A cysteine on a strand, with an alanine two positions along and a pair of tyrosines nearby, marked this site on the FAD-binding FR-type domain of NADPH oxidoreductase A from Dictyostelium discoideum. The binder was a 72-residue minibinder. Every structure and every change in binding came from computation, not experiment.

Target sequence: KKPYSSKLLVKRVLTKGDKVGIHLEFELGDSELKYVPGDALAILPDNAASEVSAIISLLKLSPSFKVSTPGWHYQEGEQPNPSQITLTHILTKCFDIHNCKPELLQLLKDNVKNQQEKEKLTNLLAQGTGKSNTQLVEFLENHHLIDILKMFSSARPPIDDLLAQLAKLLPRYYSIASSMSENKLAVSLCVAVVKYDLHGSERVGIASTHMADRMNVGDRVSIFINNNPDFRLP

Starting binder: GFDLSDLKEYLSSLSSSSSRSYYYASLNSDDDGKHFSLLIFYRERGSKKGKAILISRDGKKEELEVEDVIIR

The two are predicted to dock like this:
């Protein structure tokens, strides 16, 4: 589906206390998007700029460093995709920088210069080849890309190889809370903001905190309508 | 997984309670793309103030006070 660049019209907190529920309203304007009650809205989130910037700094590359545009990349309302995009752009919009795959660890093992780092990667990967991979799974669940790059800082893999080991940043889906019979020019959501503690570190949901913490009224986000969601509210 | 028939049955069991009127349930996908949170809005009988139940990715249920009446 081709995403629509939608403007945030309304954001307000619905709940009291520690857990935050927010109401959001996004413009549909002159888009061709249509929905019925029970459809879902897909949000294509941005990774946090501070995290992307920190990762690029760890890699010792320029934010403006050019990389090949992924074949599945879409530009919002733009002409044909350029053949290259910036490292900032691709890490902000295209890749999951939280959930890391074992193949990333193998790439780092092949590129580390520090013997302690190599031994640690060897041990982690050896655990993944046995009947139980509990320690490897726990490691990957507890560490984001930035954490892993800090731990294995002597690795300098080619950037294209690194990007090839990252998962695609997938849309997040939310039940639509509005009806076109009430307003054809907008669509509303009720969003639970995801924040949780993982061993003393705060972890956040990318899309819910993008909308809650990193958007102001007037800012834009890419959306599309899912007319046949796996779940449809009555 | 948690499918439409499971949710309809769950919501049906809640709405048969004489103490609550249920207005809206919002399925929010978890930000890892693999799980979801369920946010349910309701009103207690005899109250004009709305409330919500959040069921988190770990199955934990929390009742929340609502500032505003949400969209139906």
């Amino acid at each position: 589906k081709k995403p629509y660049s939608s403007k945030l019209l309304v954001k307000r907190v619905l709940t009291k206390g520690d857990k935050v529920g927010i109401h959001l309203e996004f413009e549909l304007g002159d888009s061709e998007l249509k929905y019925v009650p029970g459809d879902a809205l897909a949000i294509l989130p941005d990774n946090a700029a501070s995290e992307v910037s920190a990762i690029i700094s760890l890699l010792k590359l320029s934010p403006s460093f050019k990389v090949s545009t992924p074949g599945w990349h879409y530009q919002e309302g733009e002409q044909p995709n350029p053949s290259q995009i910036t490292l900032t752009h691709i890490l902000t919009k295209c890749f999951d920088i939280h959930n890391c795959k074992p193949e990333l660890l193998q790439l780092l093992k092949d590129n580390v210069k520090n013997q302690q780092e190599k031994e640690k990667l060897t041990n982690l990967l050896a655990q993944g080849t046995g009947k139980s991979n509990t320690q490897l799974v726990e490691f990957l669940e507890n560490h984001h890309l930035i954490d892993i790059l800090k731990m294995f800082s002597s690795a300098r893999p080619p950037i294209d190889d690194l990007l090839a080991q990252l998962a695609k940043l997938l849309p997040r889906y939310y039940s639509i809370a509005s009806s076109m019979s009430e307003n054809k020019l907008a669509v509303s959501l009720c969003v639970a903001v995801v924040k949780y503690d993982l061993h003393g570190s705060e972890r956040v949901g990318i899309a819910s905190t993008h909308m809650a913490d990193r958007m102001n009224v007037g800012d834009r986000v890419s959306i599309f309508i899912n007319n046949n969601p796996d779940f449809r509210l009555p | 997984g948690f499918d439409l028939s499971d949710l309809k049955e769950y919501l049906s069991s809640l709405s048969s309670s004489s103490s609550r009127s249920y207005y809206y349930a919002s399925l929010n996908s978890d930000d890892d793309g693999k799980h979801f949170s369920l946010l349910i809005f309701y009103r207690e009988r005899g109250s004009k103030k709305g409330k919500a139940i959040l069921i988190s990715r770990d199955g934990k249920k929390e009742e929340l006070e609502v500032e505003d009446v949400i969209i139906r």

In the starting model, the binder's first strand ran alongside target Tyr173 to Ser175 and reached that cysteine, Cys190. Its first helix met target Phe231, and its tail passed target Leu14 to Lys16. Each candidate was compared with the parent sequence, the best design up to that point.

## Candidate 1

When L39E was applied, the predicted interaction weakened sharply. Binder Leu39, on the second strand, had only grazed target Ala192, yet with glutamate no reliable complex emerged. A charge was probably costly in these nonpolar surroundings.

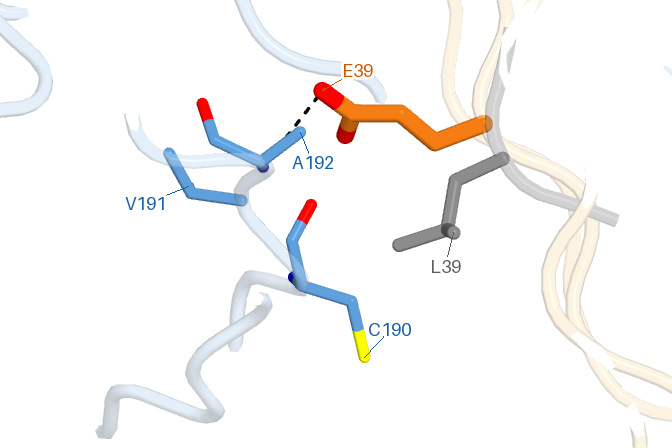
L39E near target Cys190, Val191 and Ala192, with the old side chain gray, the new one orange and target residues blue. Here and below, any dashes link polar atoms that lie close in one sampled model; a bond that most other predictions lack is treated as absent in the text.

## Candidate 2

With L54P, the modelled complex seemed far more loosely bound. Binder Leu54 had brushed target Lys19 and Ala192, and the mutant could not be placed with confidence. Proline lacks a backbone NH and may have disrupted the binder's third strand.

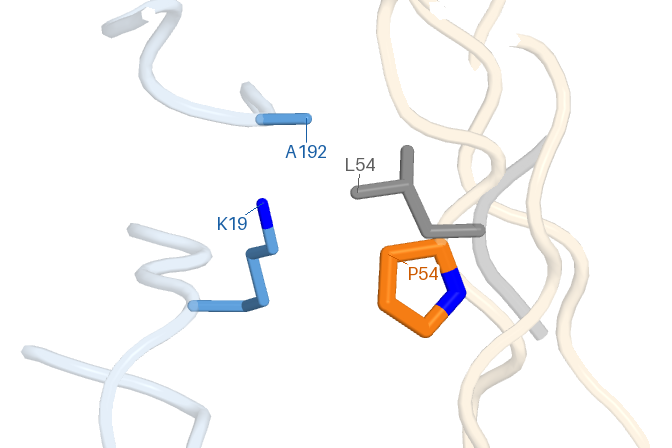
L54P near target Lys19 and Ala192.

## Candidate 3

The N28W mutation compromised predicted affinity. Binder Asn28, on the first strand, had rested on target Tyr174 and hydrogen-bonded to the backbone of Cys190 and Ala192. Tryptophan touched Tyr174 and Ala192 but made neither bond, and neighboring binder Ser29 lost its pairing with target Tyr173. The large ring apparently could not replace an amide.

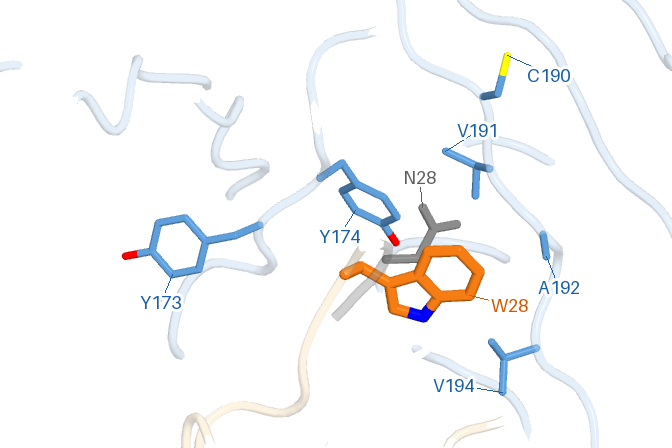
N28W among target Tyr173, Tyr174, Cys190 and Ala192.

## Candidate 4

When F41V was applied, predicted binding persisted about unchanged. Binder Phe41, on the second strand, had leaned on target Leu14 and Cys190, which valine scarcely reached. The pose shifted: binder Leu27 lost its bonds to target Ser175, while binder Asp31 and Arg57 found target Tyr196, perhaps compensating. The parent sequence was retained.

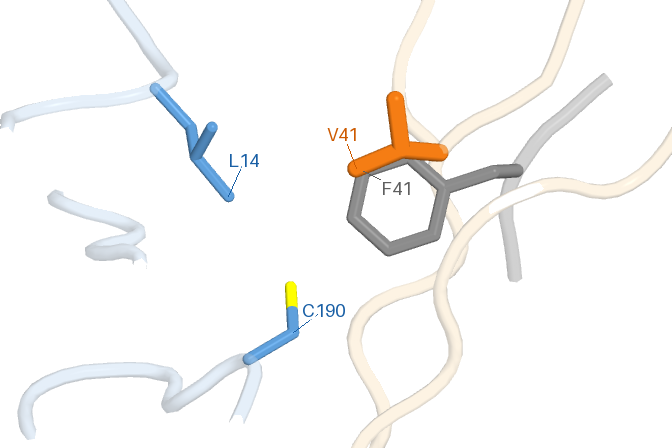
F41V beside target Leu14 and Cys190.

## Candidate 5

With D68R, the modelled complex seemed about as tightly bound. Aspartate in the binder's tail had skimmed target Arg12 and Leu14, and arginine added only a faint touch on Val13. So loose a contact apparently tolerated charge reversal, and the mutation was not kept.

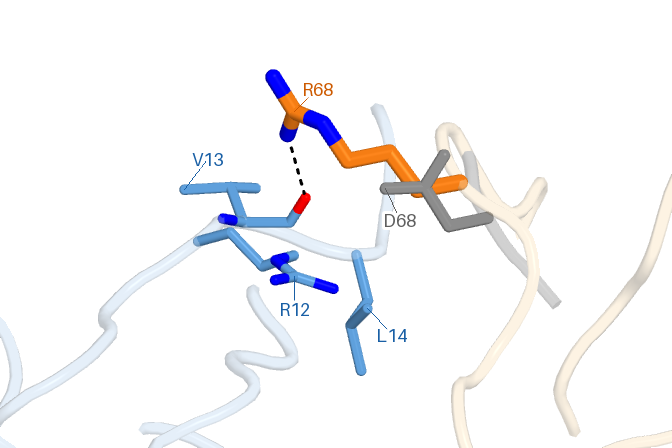
D68R near target Arg12, Val13 and Leu14.

## Candidate 6

The D31N/D32H mutations reduced predicted affinity. Binder loop residue Asp31 had hydrogen-bonded to target Arg172 and to Ile206 through Ser208, while Asp32 lay lightly against target Asn99 and Arg172. The mutant had no dependable placement. Removing negative charge near an arginine may have hurt, but the two mutations were not separated.

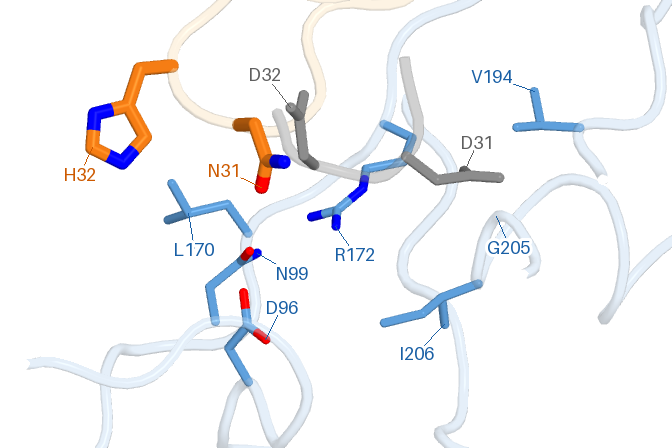
D31N/D32H laid onto the earlier pose, near target Asn99, Arg172, Gly205 and Ile206.

## Candidate 7

When I70N was applied, predicted binding strengthened greatly. Neither residue at this tail position held a steady target contact, so local contacts did not explain the gain. Elsewhere, binder Lys8, Leu27 and Ser29 gained contact with target Pro234, Leu233 and Arg172 respectively, while binder Leu7 and Ala25 lost their hold. A polar residue may have suited an exposed position. This became the parent sequence.

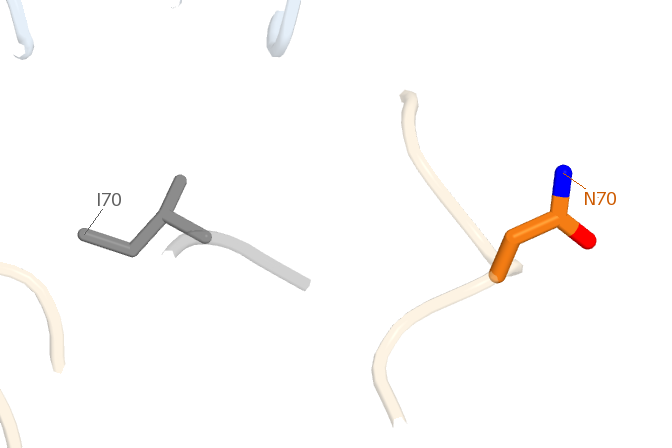
I70N, with the old binder laid onto the new pose and no target residue close enough to draw.

## Candidate 8

With E63Q, the modelled complex seemed more loosely bound. Binder Glu63, on the fourth strand, had just reached target Lys19, whereas glutamine made no lasting contact. Binder Asp31 also lost a salt bridge to target Arg172, and binder Asp68 its backbone pairing with target Leu14. Weaker attraction to the lysine possibly contributed.

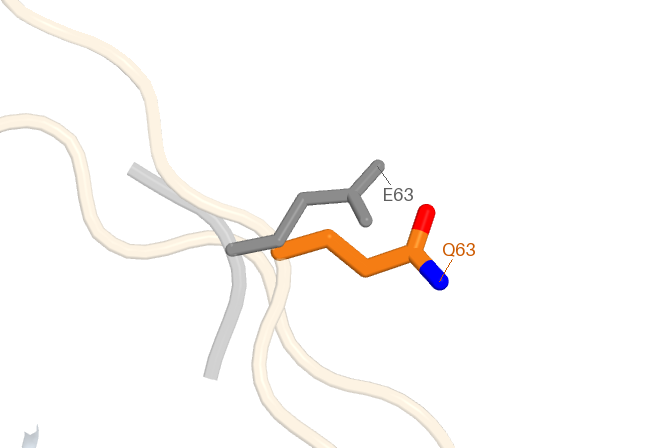
E63Q, with no target residue close enough to draw.

## Candidate 9

The N28Q/E67V/I71L mutations boosted predicted affinity. Binder Gln28 kept the contact with target Tyr174 and the bond to Ala192, now also resting on that alanine, but gave up the bond to Cys190. Binder Val67, like the glutamate, paired with the backbone of target Leu14 and touched Thr15 and Lys16.

Where binder Ile71 had lacked steady contact, leucine met target Cys190 and bonded through its backbone to His23. Binder Arg72 also engaged target Arg12 and Glu182. The tail seemed better anchored, though no single mutation could be credited. All three entered the parent sequence.

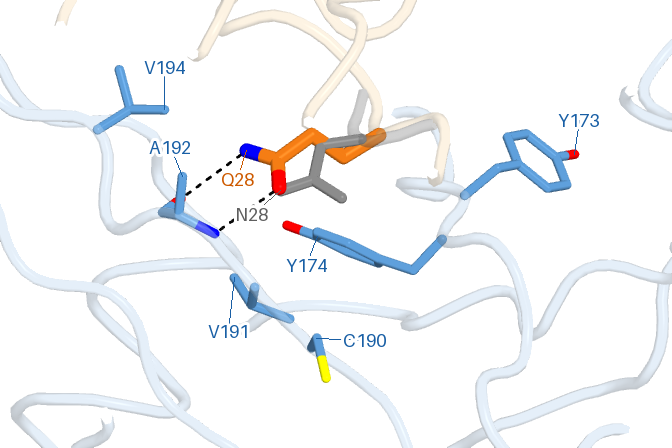
N28Q among target Tyr173, Tyr174, Cys190 and Ala192.

## Candidate 10

When S29I/L39W was applied, predicted binding fell steeply. Binder Ile29 kept backbone pairing with target Tyr173 but lost serine's additional hydrogen bond there and its contact with Arg172. Binder Trp39 spread beyond target Ala192 to Thr15, Gly21 and Val191, while binder Leu64 left target Val20. Crowding, the missing hydroxyl or both could have been responsible.

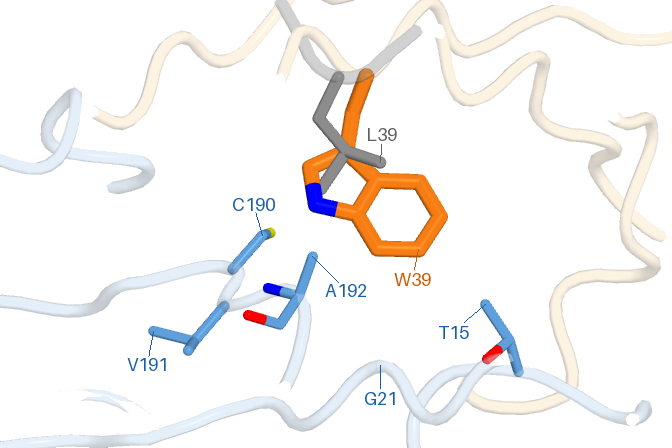
L39W among target Thr15, Gly21, Val191 and Ala192.

## Candidate 11

With L4H/D32L, the modelled complex seemed less tightly held. Binder Leu4, in the first helix, had grazed target Asp230 and Phe231; histidine met target Pro37 instead. Binder Leu32 turned aspartate's faint contacts into packing on target Asn99 and a backbone bond to Arg172. However, binder Lys8 lost target Asp230, Arg232 and Pro234, suggesting that a displaced helix outweighed those gains.

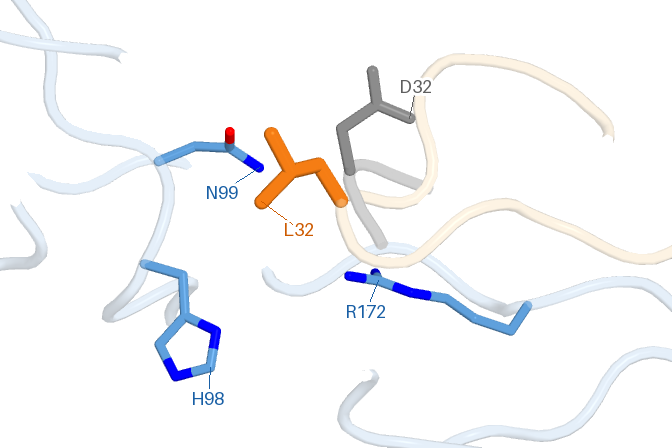
D32L near target His98, Asn99 and Arg172.

## Candidate 12

The F36W/L71F mutations lowered predicted affinity. On the binder's second strand, Trp36 added target Tyr173 to the existing Phe231 contact. Binder Phe71 touched target Leu14, His23 and Cys190 but lost the backbone bond to His23. Binder Lys8 lost its bonds to target Asp230 and Arg232, and binder Leu11 left target Leu233, so added bulk may have unseated the helix.

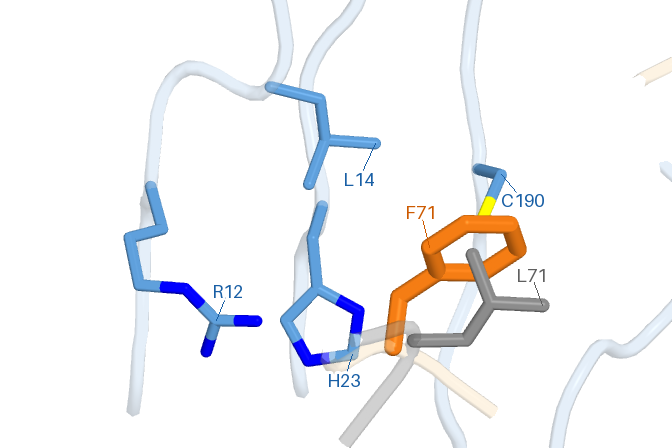
L71F among target Arg12, Leu14, His23 and Cys190.

## Candidate 13

When L39F/V66I was applied, predicted binding weakened. Binder Phe39 extended leucine's contact with target Ala192 to Cys190 and Val191, while binder Ile66 stayed as marginal to target Leu14 and Thr15 as valine had been. The binder's tail lost its backbone bonds to target Arg12 and His23. As with tryptophan, a ring at position 39 was perhaps too large, though neither was tested alone.

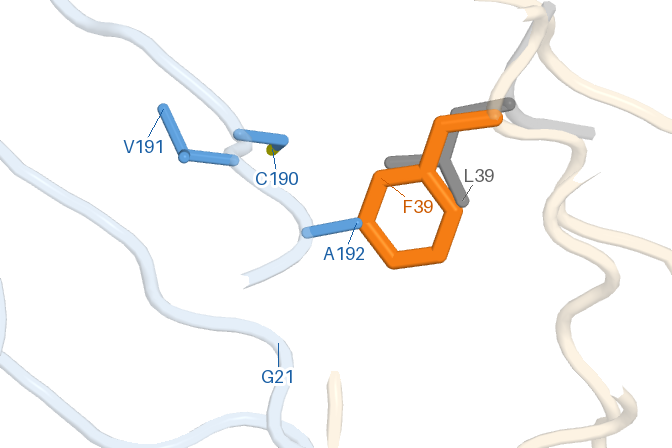
L39F near target Gly21, Cys190, Val191 and Ala192.

## Candidate 14

With L14F/Y24L, the modelled complex seemed more tightly bound. Position 14 in the binder's helix had no steady target contact before or after. On the first strand, binder Leu24 rested against target Ala177 and Cys190, as tyrosine had.

Binder Ser26 gained a bond to the backbone of target Cys190, and binder Leu39 reached target Val191, although the tail lost bonds to His23 and Arg12. The smaller leucine may have let the strand settle, or Phe14 may have steadied the fold. Both joined the parent sequence.

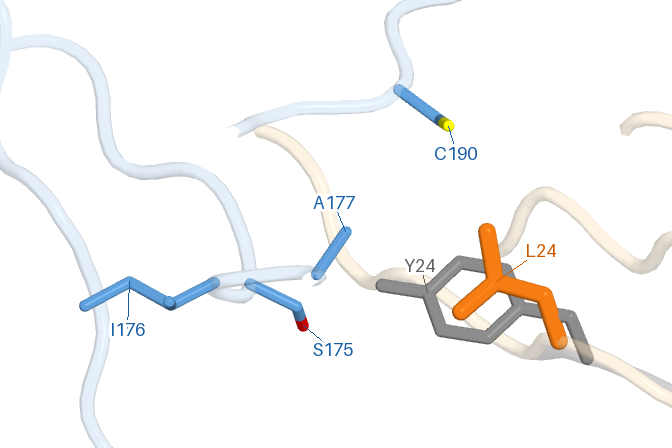
Y24L beside target Ser175, Ile176, Ala177 and Cys190.

## Candidate 15

The Y22T/F41H mutations severely compromised predicted affinity. Binder Tyr22, on the first strand, had brushed target Pro234, and binder Phe41 had leaned on target Leu14. Neither replacement held a steady contact. Since valine had been tolerated at position 41 in an earlier parent, histidine's polarity or the loss of Tyr22 seemed likelier causes than the missing phenyl ring alone.

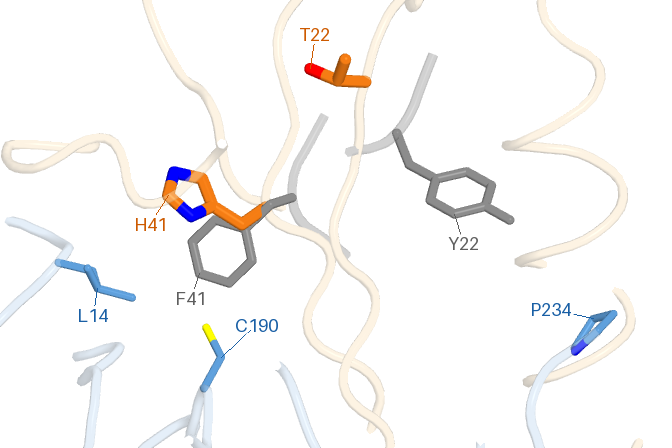
Y22T/F41H near target Leu14, Cys190 and Pro234.

## Candidate 16

When L24P/S29R/L54F was applied, predicted binding weakened greatly. Binder Pro24 lost leucine's contacts with target Ala177 and Cys190. Binder Arg29 kept backbone pairing with target Tyr173 and reached Phe231, but lost serine's additional bond and its Arg172 contact. Binder Phe54 touched target Ala192, as leucine had. Proline in a strand and positive charge near Arg172 were both plausible causes.

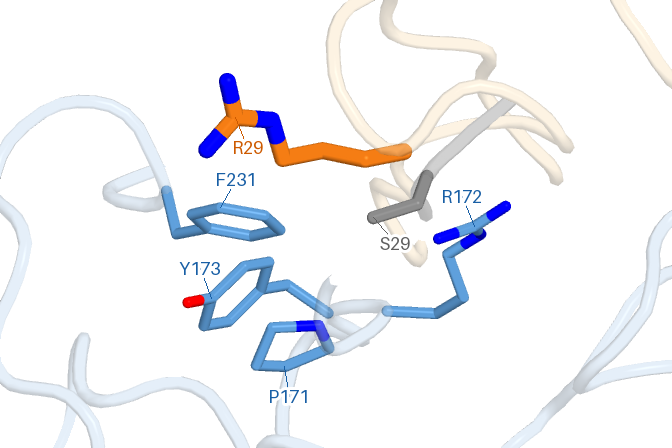
S29R near target Pro171, Arg172, Tyr173 and Phe231.

## The resulting design

Candidate 14 was best overall, carrying L14F/Y24L/N28Q/E67V/N70 in place of Ile70/I71L. It was predicted to bind far better than the start, with a confidently modelled interface.

Final binder: GFDLSDLKEYLSSFSSSSSRSYYLASLQSDDDGKHFSLLIFYRERGSKKGKAILISRDGKKEELEVVDVNLR

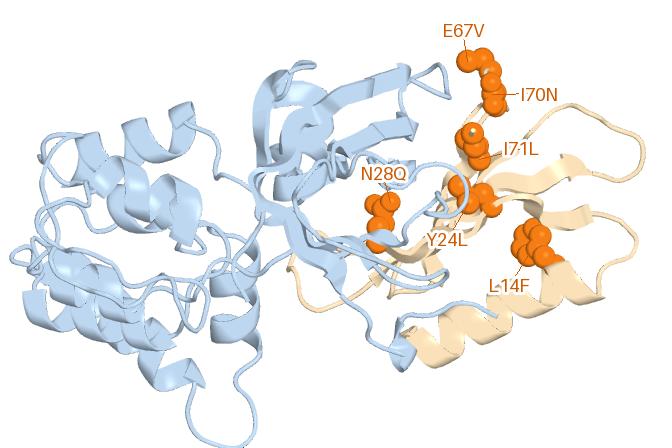
The whole final complex, with the target pale blue, the binder pale orange and side chains that differ from the start as orange spheres.

## What the predictions favored

The predictions favored backbone pairing along two stretches: binder Leu27 and Ser29 with target Ser175 and Tyr173, and binder Glu65, Val67 and Asp68 with target Lys16 and Leu14. Small or slender polar side chains at binder positions 26, 28 and 29 added bonds to the target's backbone, with an amide preferred to tryptophan at 28.

Moderately sized nonpolar side chains suited the surface around target Ala177, Cys190 and Ala192, covered by binder leucines 24, 39, 54 and 71. Binder position 41 accepted phenylalanine or valine. Binder Leu11, Leu27, Phe36 and Leu38 covered target Phe231 to Pro234, with binder Lys8 bonding to the backbone there. The favored designs kept acidic residues at binder positions 31 and 32 near target Arg172, and at 62, 63 and 65 near target Lys19 and Lys16. Asparagine was strongly preferred to isoleucine at 70.

The predictions argued against charge at binder position 39, proline in strands and, less certainly because the mutations came in groups, larger rings at 36, 39 and 71 or replacing Ser29. Extra local contact was a poor guide when hydrogen bonds elsewhere were lost.